Reading an antibody interface on a PIN-like protein, one substitution at a time

A lysine in a loop near the end of this target gives a binder an obvious handle: its positive charge invites an acidic partner. The target is a DUF5615 family PIN-like protein from Verrucomicrobiota, and the binder is an antibody Fv. Every structure and outcome described here is computed; nothing has been measured, and whether any of these designs really binds is unknown.

Target sequence: MKVLLDECVPRPIRTLLPSHEVSTVQQAGWGRISNGDLLLRAEERFEVFITSDKNLRYQQKLSSRRIGIIELLTTDWVILNRMSQALNDAINSLNPKNSYIEIQLPKHF
Starting design, heavy then light chain: VH: QVQLQESGGGLVNLGGSMTLSCVASGFTFSNYGMSWVRQTPEKTLELVAAINYQDGETYYPDTLKGRVTISRDNAKKTLYLQMSSLNFEDTALYYCARESRSTGAPEYWGQGTTVTVSS VL: DIELTQSPPSLPVSLGDQVSISCRSSQSLVWSNGDSYLHWYLQKPGQSPKLVIYKASSRASGVPDRFSGSGSGTDFTLKISRVAAEDLGLYFCSQSYQNLDTFGSGTKLEIK

Computed backbone of the complex, before any changes:
């Protein structure tokens, strides 16, 4: 899938997504665009948006967004690097009825 | 093995109320969206209610809003459908269904419980 | 609500025939991932519906390869290349593009 990483998402996350085409908001030239405009543009070119911005979940409740959104509860790379399975499982679970997934921290962390 | 067993159907008077139950086994109940789908005597399928697994958000057709309530008890692995102000158009075979995690579509269906509305 | 127009309502057949069932959606069922969220069910006599095809063209587990689905967006077709006795029954298309699934009106596949 074509994956877009939000600015605050650690770029090394691409190493956890070897079967996907990963881009950043900066690489797309969208580093100065509002969140609403960003999602509208992203829906045209990308299938998944990965963010740490907790405010986007309210927008997903209010609209028929066509892009899958994954919210990370942490930007700590040490923790994220151990969550490759959870991240890939979340991407594979995205569908129109489940278009916003919050990645949970492991219970024993 | 996924199993869904509906119960609580039967004969009900026009304007009456009833509650259907669906007991689930063979899977982690709390990880799946669930729905009620009814089949009319003419064999038409209609989604009656849906409930997701993420936060328990519920969905109803506009024609049924206000008189139908879906709920779930994850500890009892049981899905419920409460119906009120029943009319003749509610006469149907009511299926409990488990939604696919990959498509959101009803993937596994029970055998159904029949509701008959009479005067 | 998304309306699904299914045709024909009845298909009388001989065993071994090739048949096609049409489903047309009132709006596009293509999601951002490029998949069409249109599915096909078979309800055999006395049984509950069972999934045959999901996302327009993917066969459900255990479904023979004589079943094929095609189409994208608004126009979809289910094809059965050699109808067997176990294929008889009532076929429905459905959509899961919205939170409230809707179904086609059904196609009865029955012996002539």
């Amino acid at each position: 899938m074509k994956v877009l990483l939000d600015e605050c998402v650690p770029r090394p996350i691409r190493t956890l997504l070897p079967s996907h085409e990963v881009s950043t908001v900066q690489q797309a030239g969208w580093g100065r665009i509002s969140n609403g405009d960003l999602l509208l543009r992203a829906e045209e070119r990308f299938e998944v948006f990965i963010t740490s911005d907790k405010n986007l979940r309210y927008q997903q409740k209010l609209s028929s967004r066509r892009i899958g959104i994954i919210e990370l509860l942490t930007t700590d790379w040490v923790i994220l690097n151990r969550m490759s399975q959870a991240l890939n499982d979340a991407i594979n679970s995205l569908n129109p009825k489940n278009s916003y997934i919050e990645i949970q921290l492991p219970k024993h962390f | 093995q996924v199993q869904l067993q509906e119960s609580g159907g039967g004969l009900v008077n026009l304007g009456g109320s009833m509650t259907l139950s669906c007991v689930a086994s063979g899977f982690t109940f709390s990880n799946y969206g669930m729905s009620w789908v009814r089949q009319t005597p003419e064999k038409t399928l209609e989604l009656v209610a849906a409930i997701n697994y993420q936060d328990g958000e519920t969905y109803y057709p506009d024609t049924l809003k206000g008189r139908v309530t879906i709920s779930r008890d994850n500890a009892k692995k049981t899905l419920y459908l409460q119906m009120s102000s029943l009319n003749f158009e509610d006469t149907a075979l009511y299926y409990c269904a488990r939604e696919s995690r990959s498509t959101g579509a009803p993937e596994y269906w029970g055998q159904g419980t029949t509701v008959t509305v009479s005067s | 609500d998304i309306e699904l127009t299914q045709s024909p309502p009845s298909l009388p057949v001989s065993l071994g025939d090739q048949v096609s069932i049409s489903c047309r959606s009132s709006q596009s069922l293509v999601w951002s991932n490029g998949d069409s969220y249109l599915h096909w069910y078979l309800q055999k006599p006395g049984q509950s519906p069972k999934l045959v095809i999901y996302k327009a063209s993917s066969r459900a587990s255990g479904v023979p390869d004589r079943f094929s689905g095609s189409g994208s967006g608004t126009d979809f077709t289910l094809k059965i290349s050699r109808v067997a006795a176990e294929d008889l029954g009532l076929y429905f298309c459905s959509q899961s593009y919205q939170n409230l699934d809707t179904f086609g009106s059904g196609t009865k596949l029955e012996i002539k």

Residues are numbered sequentially along each chain, not by an antibody scheme. The prefixes H: and L: mark the binder's heavy and light chains; residues without a prefix belong to the target.

The lysine is Lys97. In the starting model, H:Glu99 in CDR-H3 and L:Asp101 in CDR-L3 both form salt bridges with it. H:Tyr53 and H:Gln54 in CDR-H2 hydrogen-bond to neighboring Asn98. On the light chain, L:Trp31 in CDR-L1 lies across Arg66, Ile67, Gly68, Leu94, Asn95, Pro96 and Ser99, while L:Tyr37 rests on Asn95 and Pro96. Each step below modifies the incumbent, the leading design at that point.

1. What do H:Asp55Asn in CDR-H2 and H:Ser102Arg in CDR-H3 do together? Prediction: the design ranks far better than the starting design and becomes the incumbent, carrying both substitutions forward. Position 55 has no lasting target contact before or after. At 102, serine grazes Leu94 and Asn95, and arginine grazes Asn92 as well. Nearby, H:Asn52 gains a hydrogen bond to Asn98 as H:Tyr53 loses its own, and the backbone of L:Val30 bonds to Arg66. Arginine's greater length may help, but such modest contact changes don't explain so large a gain.

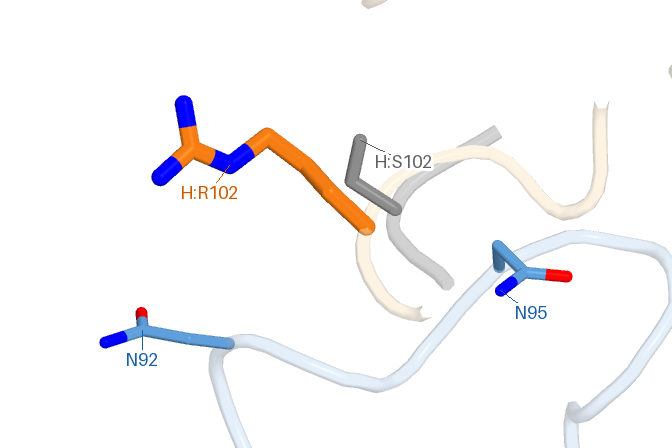
H:Ser102Arg in close-up, with the old side chain in gray, the new one in orange, and target residues Asn92 and Asn95 in blue. Only one of the repeated predictions is pictured each time, with dashes for its possible hydrogen bonds; only those that persist from model to model count as bonds in the text.

2. Can glutamine serve at two places, through H:Tyr59Gln in CDR-H2 and H:Arg101Gln in CDR-H3? Prediction: the result ranks about level with the incumbent, which stays. H:Gln59 gains a hydrogen bond to Ser63, where tyrosine had no steady contact. H:Arg101 gives up its side-chain bond to Ser93, though the backbone at 101 still bonds to Asn95 and now also to Asn98. The whole pose shifts, and L:Ser32 no longer rests on Arg66. Gains and losses may simply offset each other, since a polar contact appears at one position while a charged side chain lets go at the other.

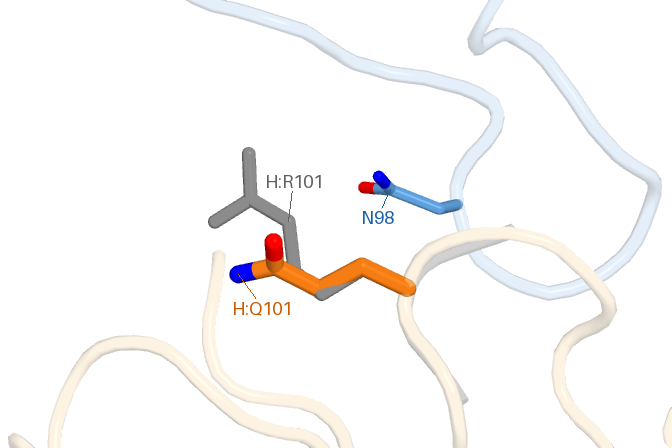
H:Arg101Gln in close-up, with the old binder laid onto the new pose and target Asn98 drawn.

3. How does the incumbent respond to H:Thr103Ile in CDR-H3 and L:Asp35Asn in CDR-L1? Prediction: it responds poorly; the pair ranks worse and is not kept. Threonine and isoleucine alike only brush Asn95, and position 35 has no steady contact in either form. The visible losses are elsewhere: H:Arg101 drops its bond to Ser93, and the L:Val30 backbone drops its bond to Arg66. Those losses fit the lower rank, but the contacts don't show which substitution causes them.

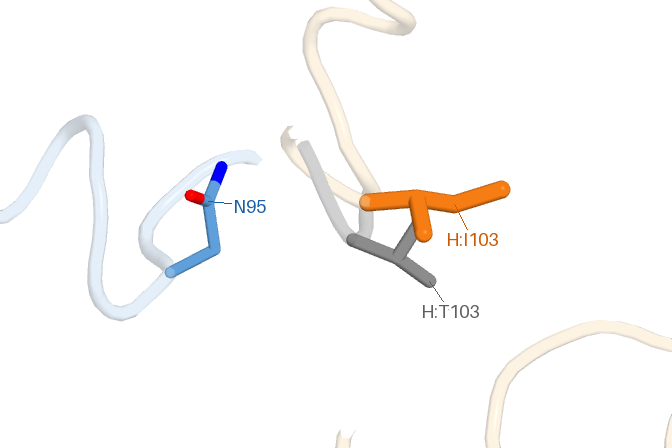
H:Thr103Ile in close-up, with target Asn95 drawn.

4. What if H:Thr103Ile is paired instead with H:Pro106Leu, also in CDR-H3? Prediction: there is no clear difference in rank, so the incumbent remains. Position 103 still only skims Asn95, and position 106 touches nothing on the target as proline or leucine. Around them, H:Tyr53 regains its bond to Asn98, H:Gln54 bonds to the backbone of Tyr100, and H:Glu99 settles against Lys97. Against that, H:Asn52 loses Asn98, H:Arg101 loses Ser93, and L:Ser32 leaves Arg66. This looks like an exchange of contacts of similar worth.

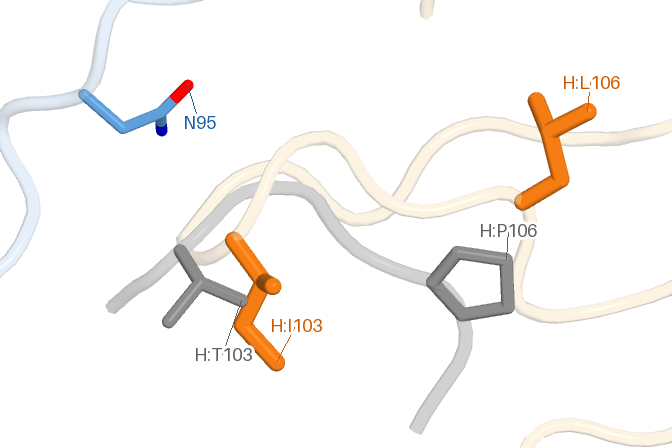
H:Thr103Ile/H:Pro106Leu in close-up, with target Asn95 drawn.

5. What happens when H:Tyr59Gln joins H:Thr103Ile and L:Asp35Asn? Prediction: the triple ranks better, becomes the incumbent, and carries all three substitutions forward. H:Gln59 hydrogen-bonds to Ser63, a contact tyrosine lacked. H:Tyr53 bonds to Asn98, and H:Gln54 reaches Leu62 and the backbone of Tyr100, although the bonds from H:Asn52, H:Arg101 and L:Val30 are lost. Step 3 tested the other two substitutions without this one and ranked worse, so H:Tyr59Gln makes the difference in this setting. A polar side chain probably suits Ser63 here.

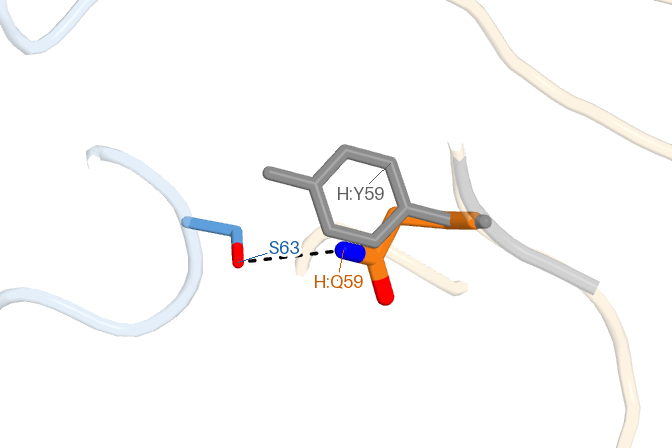
H:Tyr59Gln in close-up, with the old binder laid onto the new pose and target Ser63 drawn.

6. Can CDR-H3 take H:Ile103Thr, a return to the starting residue, along with H:Gly104Tyr? Prediction: it ranks far worse, and the incumbent holds. Before the change, residue 103 skims Asn95 and H:Gly104 lies lightly beside Asn95 and Lys97. Afterward the model finds no placement it can trust, so the new contacts can't be read. The bulk of tyrosine where glycine had no side chain is a likely problem, though the pair doesn't isolate it.

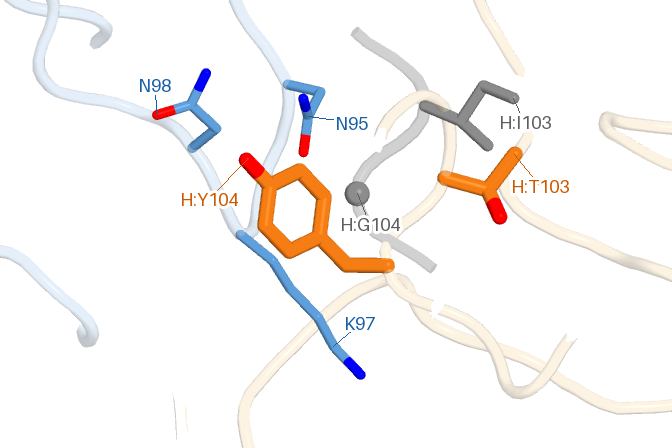
H:Gly104Tyr/H:Ile103Thr in close-up, with target residues Asn95, Lys97 and Asn98 drawn.

7. Are smaller or larger polar side chains tolerated, with H:Gln54Thr in CDR-H2 and L:Ser32Asn in CDR-L1? Prediction: the pair ranks worse and is set aside. H:Gln54 had rested on Leu62 and Tyr100 and bonded to Asn98 and the backbone of Tyr100; threonine keeps only faint contact with Arg57, Tyr58, Leu62 and Tyr100. L:Asn32, by contrast, keeps the bond to the backbone of Arg66 and adds one to that of Glu47, while L:Trp31 loses its bond to the backbone of Arg65. The shorter threonine, without an amide, is the likelier weak point, but the two were not tested apart.

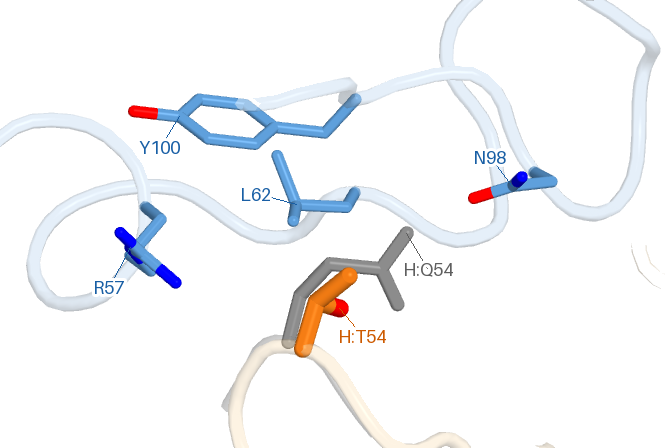
H:Gln54Thr in close-up, with target residues Arg57, Leu62, Asn98 and Tyr100 drawn.

8. What follows from H:Asn52Gly in CDR-H2 with H:Ile103Phe in CDR-H3? Prediction: a far worse rank, leaving the incumbent in place. H:Asn52 merely grazed Leu62, and glycine has no steady contact; phenylalanine brushes Asn95 much as isoleucine did. The larger losses are at their neighbors, where H:Tyr53 lets go of Asn98 and H:Gln54 leaves Leu62. Glycine's missing side chain may unsettle CDR-H2, but the contacts don't settle the cause.

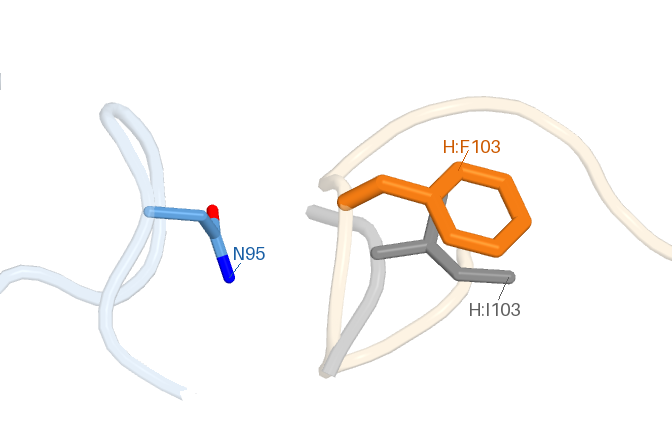
H:Ile103Phe in close-up, with target Asn95 drawn.

9. How do H:Tyr53Ser and H:Gln59Arg, both in CDR-H2, change the approach to the target? Prediction: the design ranks far worse, and neither change is kept. H:Tyr53 had bonded to Asn98 and rested against it; serine has no steady contact. H:Arg59 gives up the bond to Ser63 and lies against Lys97 instead. H:Glu57 also loses its bond to the backbone of Ser63. Placing one positive charge beside another is probably unfavorable, and losing the tyrosine may add to the damage.

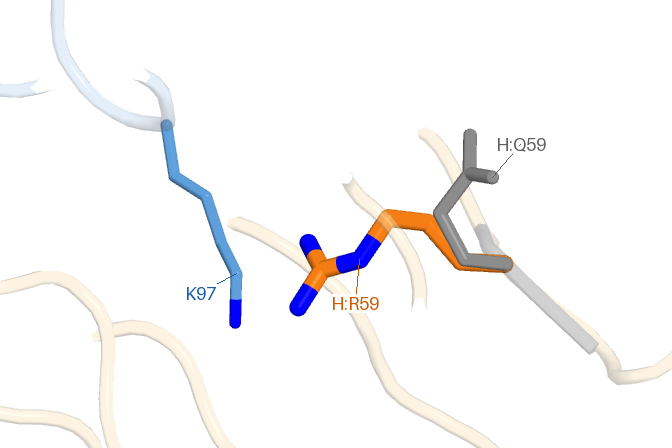
H:Gln59Arg in close-up, with the old binder laid onto the new pose and target Lys97 drawn.

10. Could H:Asn55Tyr in CDR-H2 and L:Tyr37Leu in CDR-L1 improve the fit? Prediction: the pair ranks worse, so the incumbent is unchanged. H:Asn55 had bonded to the backbone of Arg57 and rested on Tyr58 and Leu62, but tyrosine only grazes Arg57 and Leu62. L:Leu37 stays on Pro96 and gives up Asn95. L:Asn33 gains contacts with Met1 and the backbone of Ile91, while H:Gln54 trades the Tyr100 backbone for that of Lys97. Losing asparagine's compact amide may matter at 55, though the pair leaves this open.

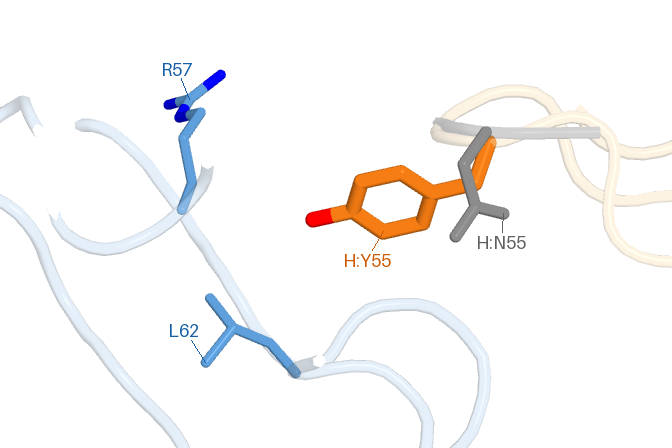
H:Asn55Tyr in close-up, with the old binder laid onto the new pose and target residues Arg57 and Leu62 drawn.

11. What do H:Pro106Leu in CDR-H3 and L:Gln98Ser in CDR-L3 bring? Prediction: this version ranks better and becomes the incumbent, with both substitutions carried forward. Position 106 still has no steady target contact, and position 98 skims Lys97 as glutamine or serine. The visible gain is next door, where L:Asn99 hydrogen-bonds to the backbone of Ser64. The smaller serine may help its neighbor settle, but neither substitution is isolated, and the direct contacts explain little.

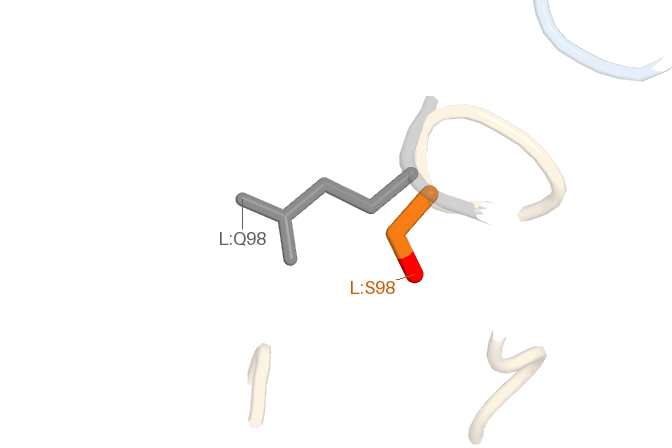
L:Gln98Ser in close-up, with no target residue near enough to be drawn.

12. Do close chemical relatives work in H:Glu57His (CDR-H2), L:Tyr37Phe (CDR-L1) and L:Asp101Glu (CDR-L3)? Prediction: the triple ranks far worse and is dropped. H:Glu57 had bonded to Ser63 and to the backbones of Leu62 and Ser63; histidine just touches Ser63. L:Phe37 keeps tyrosine's contacts with Asn95 and Pro96, and L:Glu101 keeps the salt bridge with Lys97. The H:Gly104 backbone, however, loses its bond to Lys97. Replacing the acid at 57 is the most visible direct loss and may weigh most, but it was not tested alone.

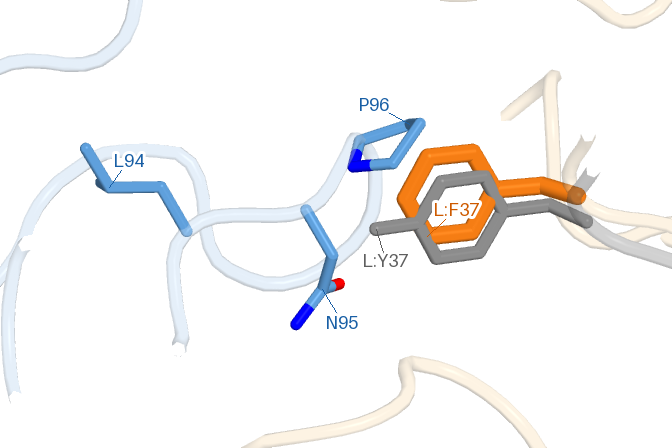
L:Tyr37Phe in close-up, with target residues Leu94, Asn95 and Pro96 drawn.

13. What becomes of the site with H:Gly104Arg in CDR-H3, L:Trp31His in CDR-L1 and L:Asp101Ile in CDR-L3? Prediction: the design ranks far worse, and the incumbent stays. Before the change, the H:Gly104 backbone bonds to Lys97, L:Asp101 forms a salt bridge with it, and L:Trp31 covers a wide patch from Arg66 to Ser99. The altered design gives no reliable pose, so its contacts remain unknown. Swapping an acid for a greasy side chain and adding an arginine near Lys97 probably makes the charges there less favorable.

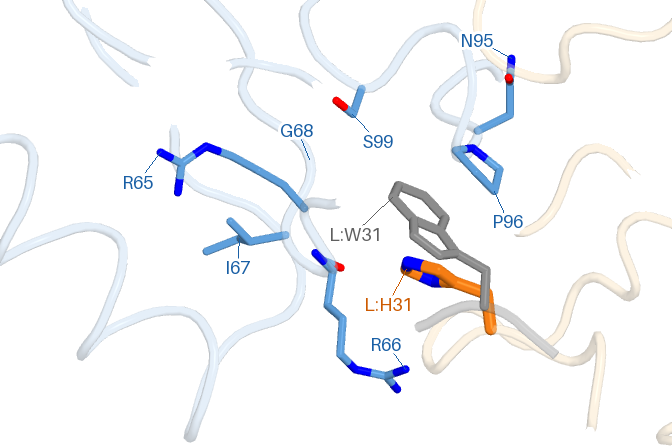
L:Trp31His in close-up, with the variant laid onto the earlier design's pose and target residues Arg65, Arg66, Ile67, Gly68, Asn95, Pro96 and Ser99 drawn.

14. Can another aromatic ring fill in, using L:Trp31Tyr in CDR-L1 beside H:Ile103Thr in CDR-H3? Prediction: the pair ranks worse and goes no further. Tyrosine still rests on Asn95 and Pro96 but gives up Arg66, Ile67, Leu94, Ser99 and the bond to the Arg65 backbone. L:Ser32 and L:Asn99 also lose their backbone bonds to Arg66 and Ser64. H:Glu99 and L:Asp101 now press against Lys97, and H:Glu57 against Lys61. Residue 103 skims Asn95 as before, so tyrosine's smaller surface is the likelier reason for the drop.

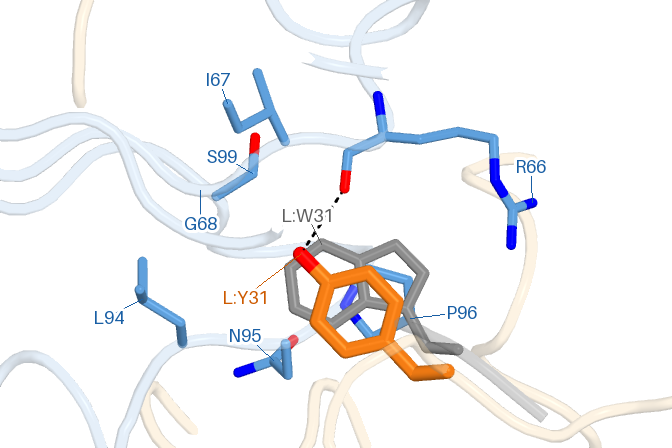
L:Trp31Tyr in close-up, with target residues Arg66, Ile67, Gly68, Leu94, Asn95, Pro96 and Ser99 drawn.

15. What is the effect of H:Gly104Ser (CDR-H3), L:Ser32Gly (CDR-L1) and L:Tyr97Ala (CDR-L3)? Prediction: a far worse rank, with none of the three retained. H:Ser104 lies against Asn95 and Lys97, yet the backbone bond from 104 to Lys97 is gone. L:Gly32 loses the bond to the Arg66 backbone, and L:Ala97 loses the bond to Arg66 itself. Two of these changes remove polar side chains facing the same arginine, which plausibly weakens the hold there.

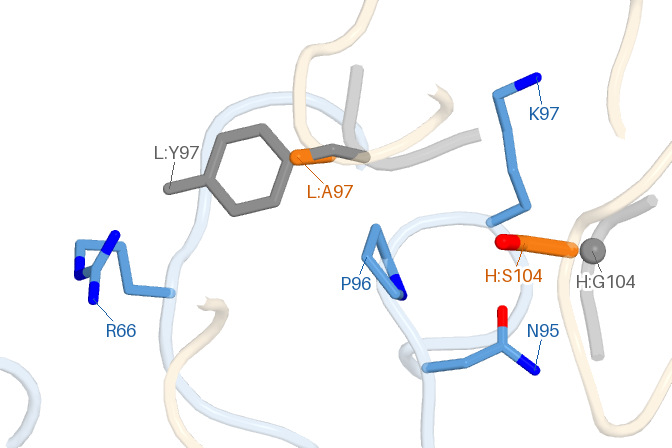
H:Gly104Ser/L:Tyr97Ala in close-up, with target residues Arg66, Asn95, Pro96 and Lys97 drawn.

16. Does CDR-H2 accept less polar residues through H:Gln54Pro and H:Glu57Ile? Prediction: the design ranks far worse, and the incumbent survives. Neither new residue has a steady contact. Gone are the H:Gln54 contacts with Leu62, Asn98 and Tyr100, and the H:Glu57 bonds around Leu62 and Ser63. H:Tyr53 also releases Asn98, and H:Asn55 the backbone of Arg57. Proline and isoleucine have no polar side-chain group to replace those bonds, a likely reason for the fall.

17. How much depends on the side chains altered by H:Glu57Ser (CDR-H2), L:Trp31His (CDR-L1) and L:Tyr97Phe (CDR-L3)? Prediction: this combination ranks far worse and is not adopted. H:Ser57 has no steady contact, L:His31 keeps only Pro96 from tryptophan's broad patch, and L:Phe97 brushes Pro96 without the bond to Arg66. H:Asn55 also loses Leu62 and the Arg57 backbone. Phenylalanine lacks tyrosine's hydroxyl, which fits the lost bond, but the overall drop belongs to all three together.

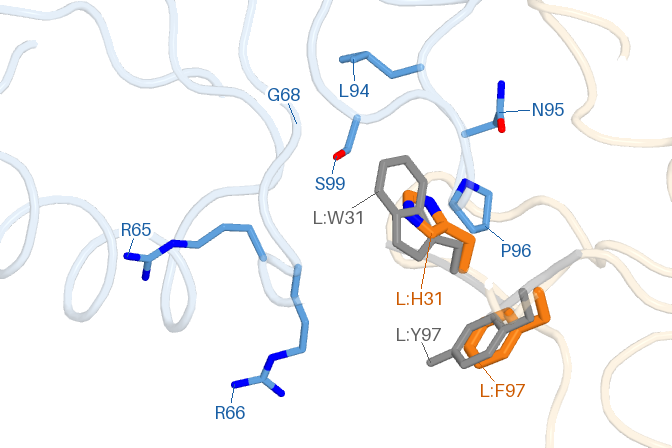
L:Trp31His/L:Tyr97Phe in close-up, with target residues Arg65, Arg66, Gly68, Leu94, Asn95, Pro96 and Ser99 drawn.

18. Are the asparagines replaceable, with H:Asn55Thr (CDR-H2), L:Asn33Asp (CDR-L1) and L:Asn99Glu (CDR-L3)? Prediction: the triple ranks far worse, and the incumbent stands. H:Thr55 loses all steady contact. L:Asp33 only grazes Met1 and Leu94, without asparagine's bond to the Leu94 backbone. L:Glu99 loses its bond to the Ser64 backbone and merely skims Ser63 and Lys97. H:Tyr53 and H:Gln54 loosen as well. Losing three side-chain amides at once probably costs the design several polar contacts.

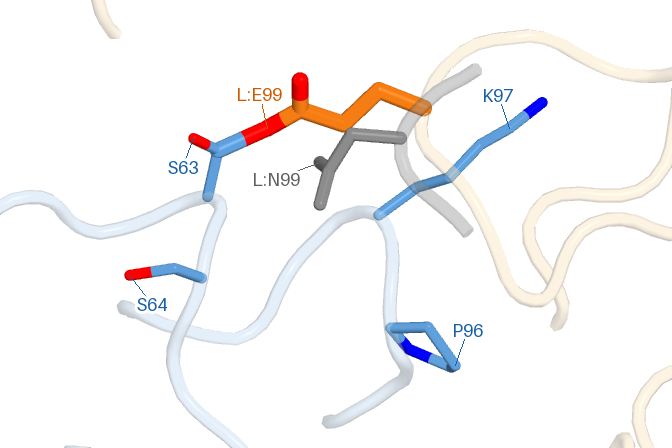
L:Asn99Glu in close-up, with target residues Ser63, Ser64, Pro96 and Lys97 drawn.

The incumbent from step 11 is therefore the overall best, predicted to rank far better than the starting design. It carries H:Asp55Asn, H:Tyr59Gln, H:Ser102Arg, H:Thr103Ile, H:Pro106Leu, L:Asp35Asn and L:Gln98Ser. Its interface is modeled with moderate confidence.

Final design, heavy then light chain: VH: QVQLQESGGGLVNLGGSMTLSCVASGFTFSNYGMSWVRQTPEKTLELVAAINYQNGETQYPDTLKGRVTISRDNAKKTLYLQMSSLNFEDTALYYCARESRRIGALEYWGQGTTVTVSS VL: DIELTQSPPSLPVSLGDQVSISCRSSQSLVWSNGNSYLHWYLQKPGQSPKLVIYKASSRASGVPDRFSGSGSGTDFTLKISRVAAEDLGLYFCSQSYSNLDTFGSGTKLEIK

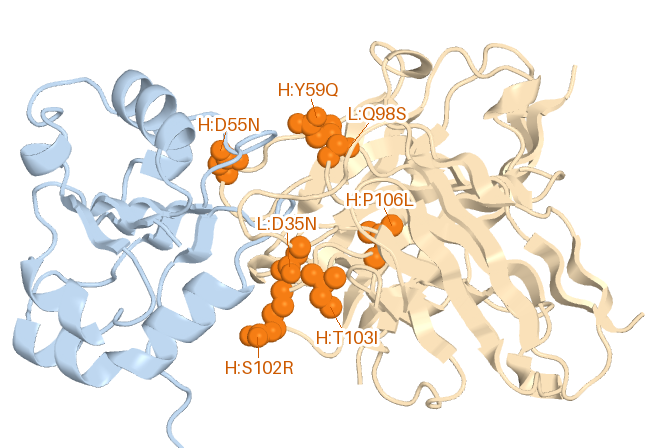
The whole final complex, with the target in pale blue, the binder in pale orange, and side chains that differ from the start as orange spheres.

What this target wants from a binder, as far as the predictions go, is a polar CDR-H2, acids around Lys97, and a broad aromatic surface from the light chain.

In CDR-H2, the predictions favor tyrosine at H:53, glutamine at H:54, asparagine at H:55, glutamate at H:57 and glutamine at H:59. Together they engage Arg57, Tyr58, Leu62, Ser63, Asn98 and Tyr100. The case for H:Gln59 is the clearest, because steps 3 and 5 differ only there. All three replacements of H:Glu57 rank far worse, but always in company.

Around Lys97, keep H:Glu99 and an acid at L:101, and avoid adding positive charge. Glutamate at L:101 preserves the salt bridge in the model, though its combination ranks far worse. Glycine is favored at H:104, where tyrosine, arginine and serine all appear in far worse designs. H:Arg102 arrives with a large predicted gain and bonds to Ser93 in the final model, but its share of that gain is unknown.

On the light chain, keep tryptophan at L:31; tyrosine and histidine both cover less or lose the pose. An aromatic ring at L:37 suits Asn95 and Pro96, and tyrosine at L:97 offers a hydroxyl near Arg66. L:Ser32, L:Asn33 and L:Asn99 supply small polar contacts to the target's backbone, with asparagine at L:32 keeping that role in the model.

Residues H:103, H:106, L:35 and L:98 have little or no direct contact, so their value remains uncertain. Most substitutions were tested in groups, and these preferences are best treated as hypotheses to test one at a time.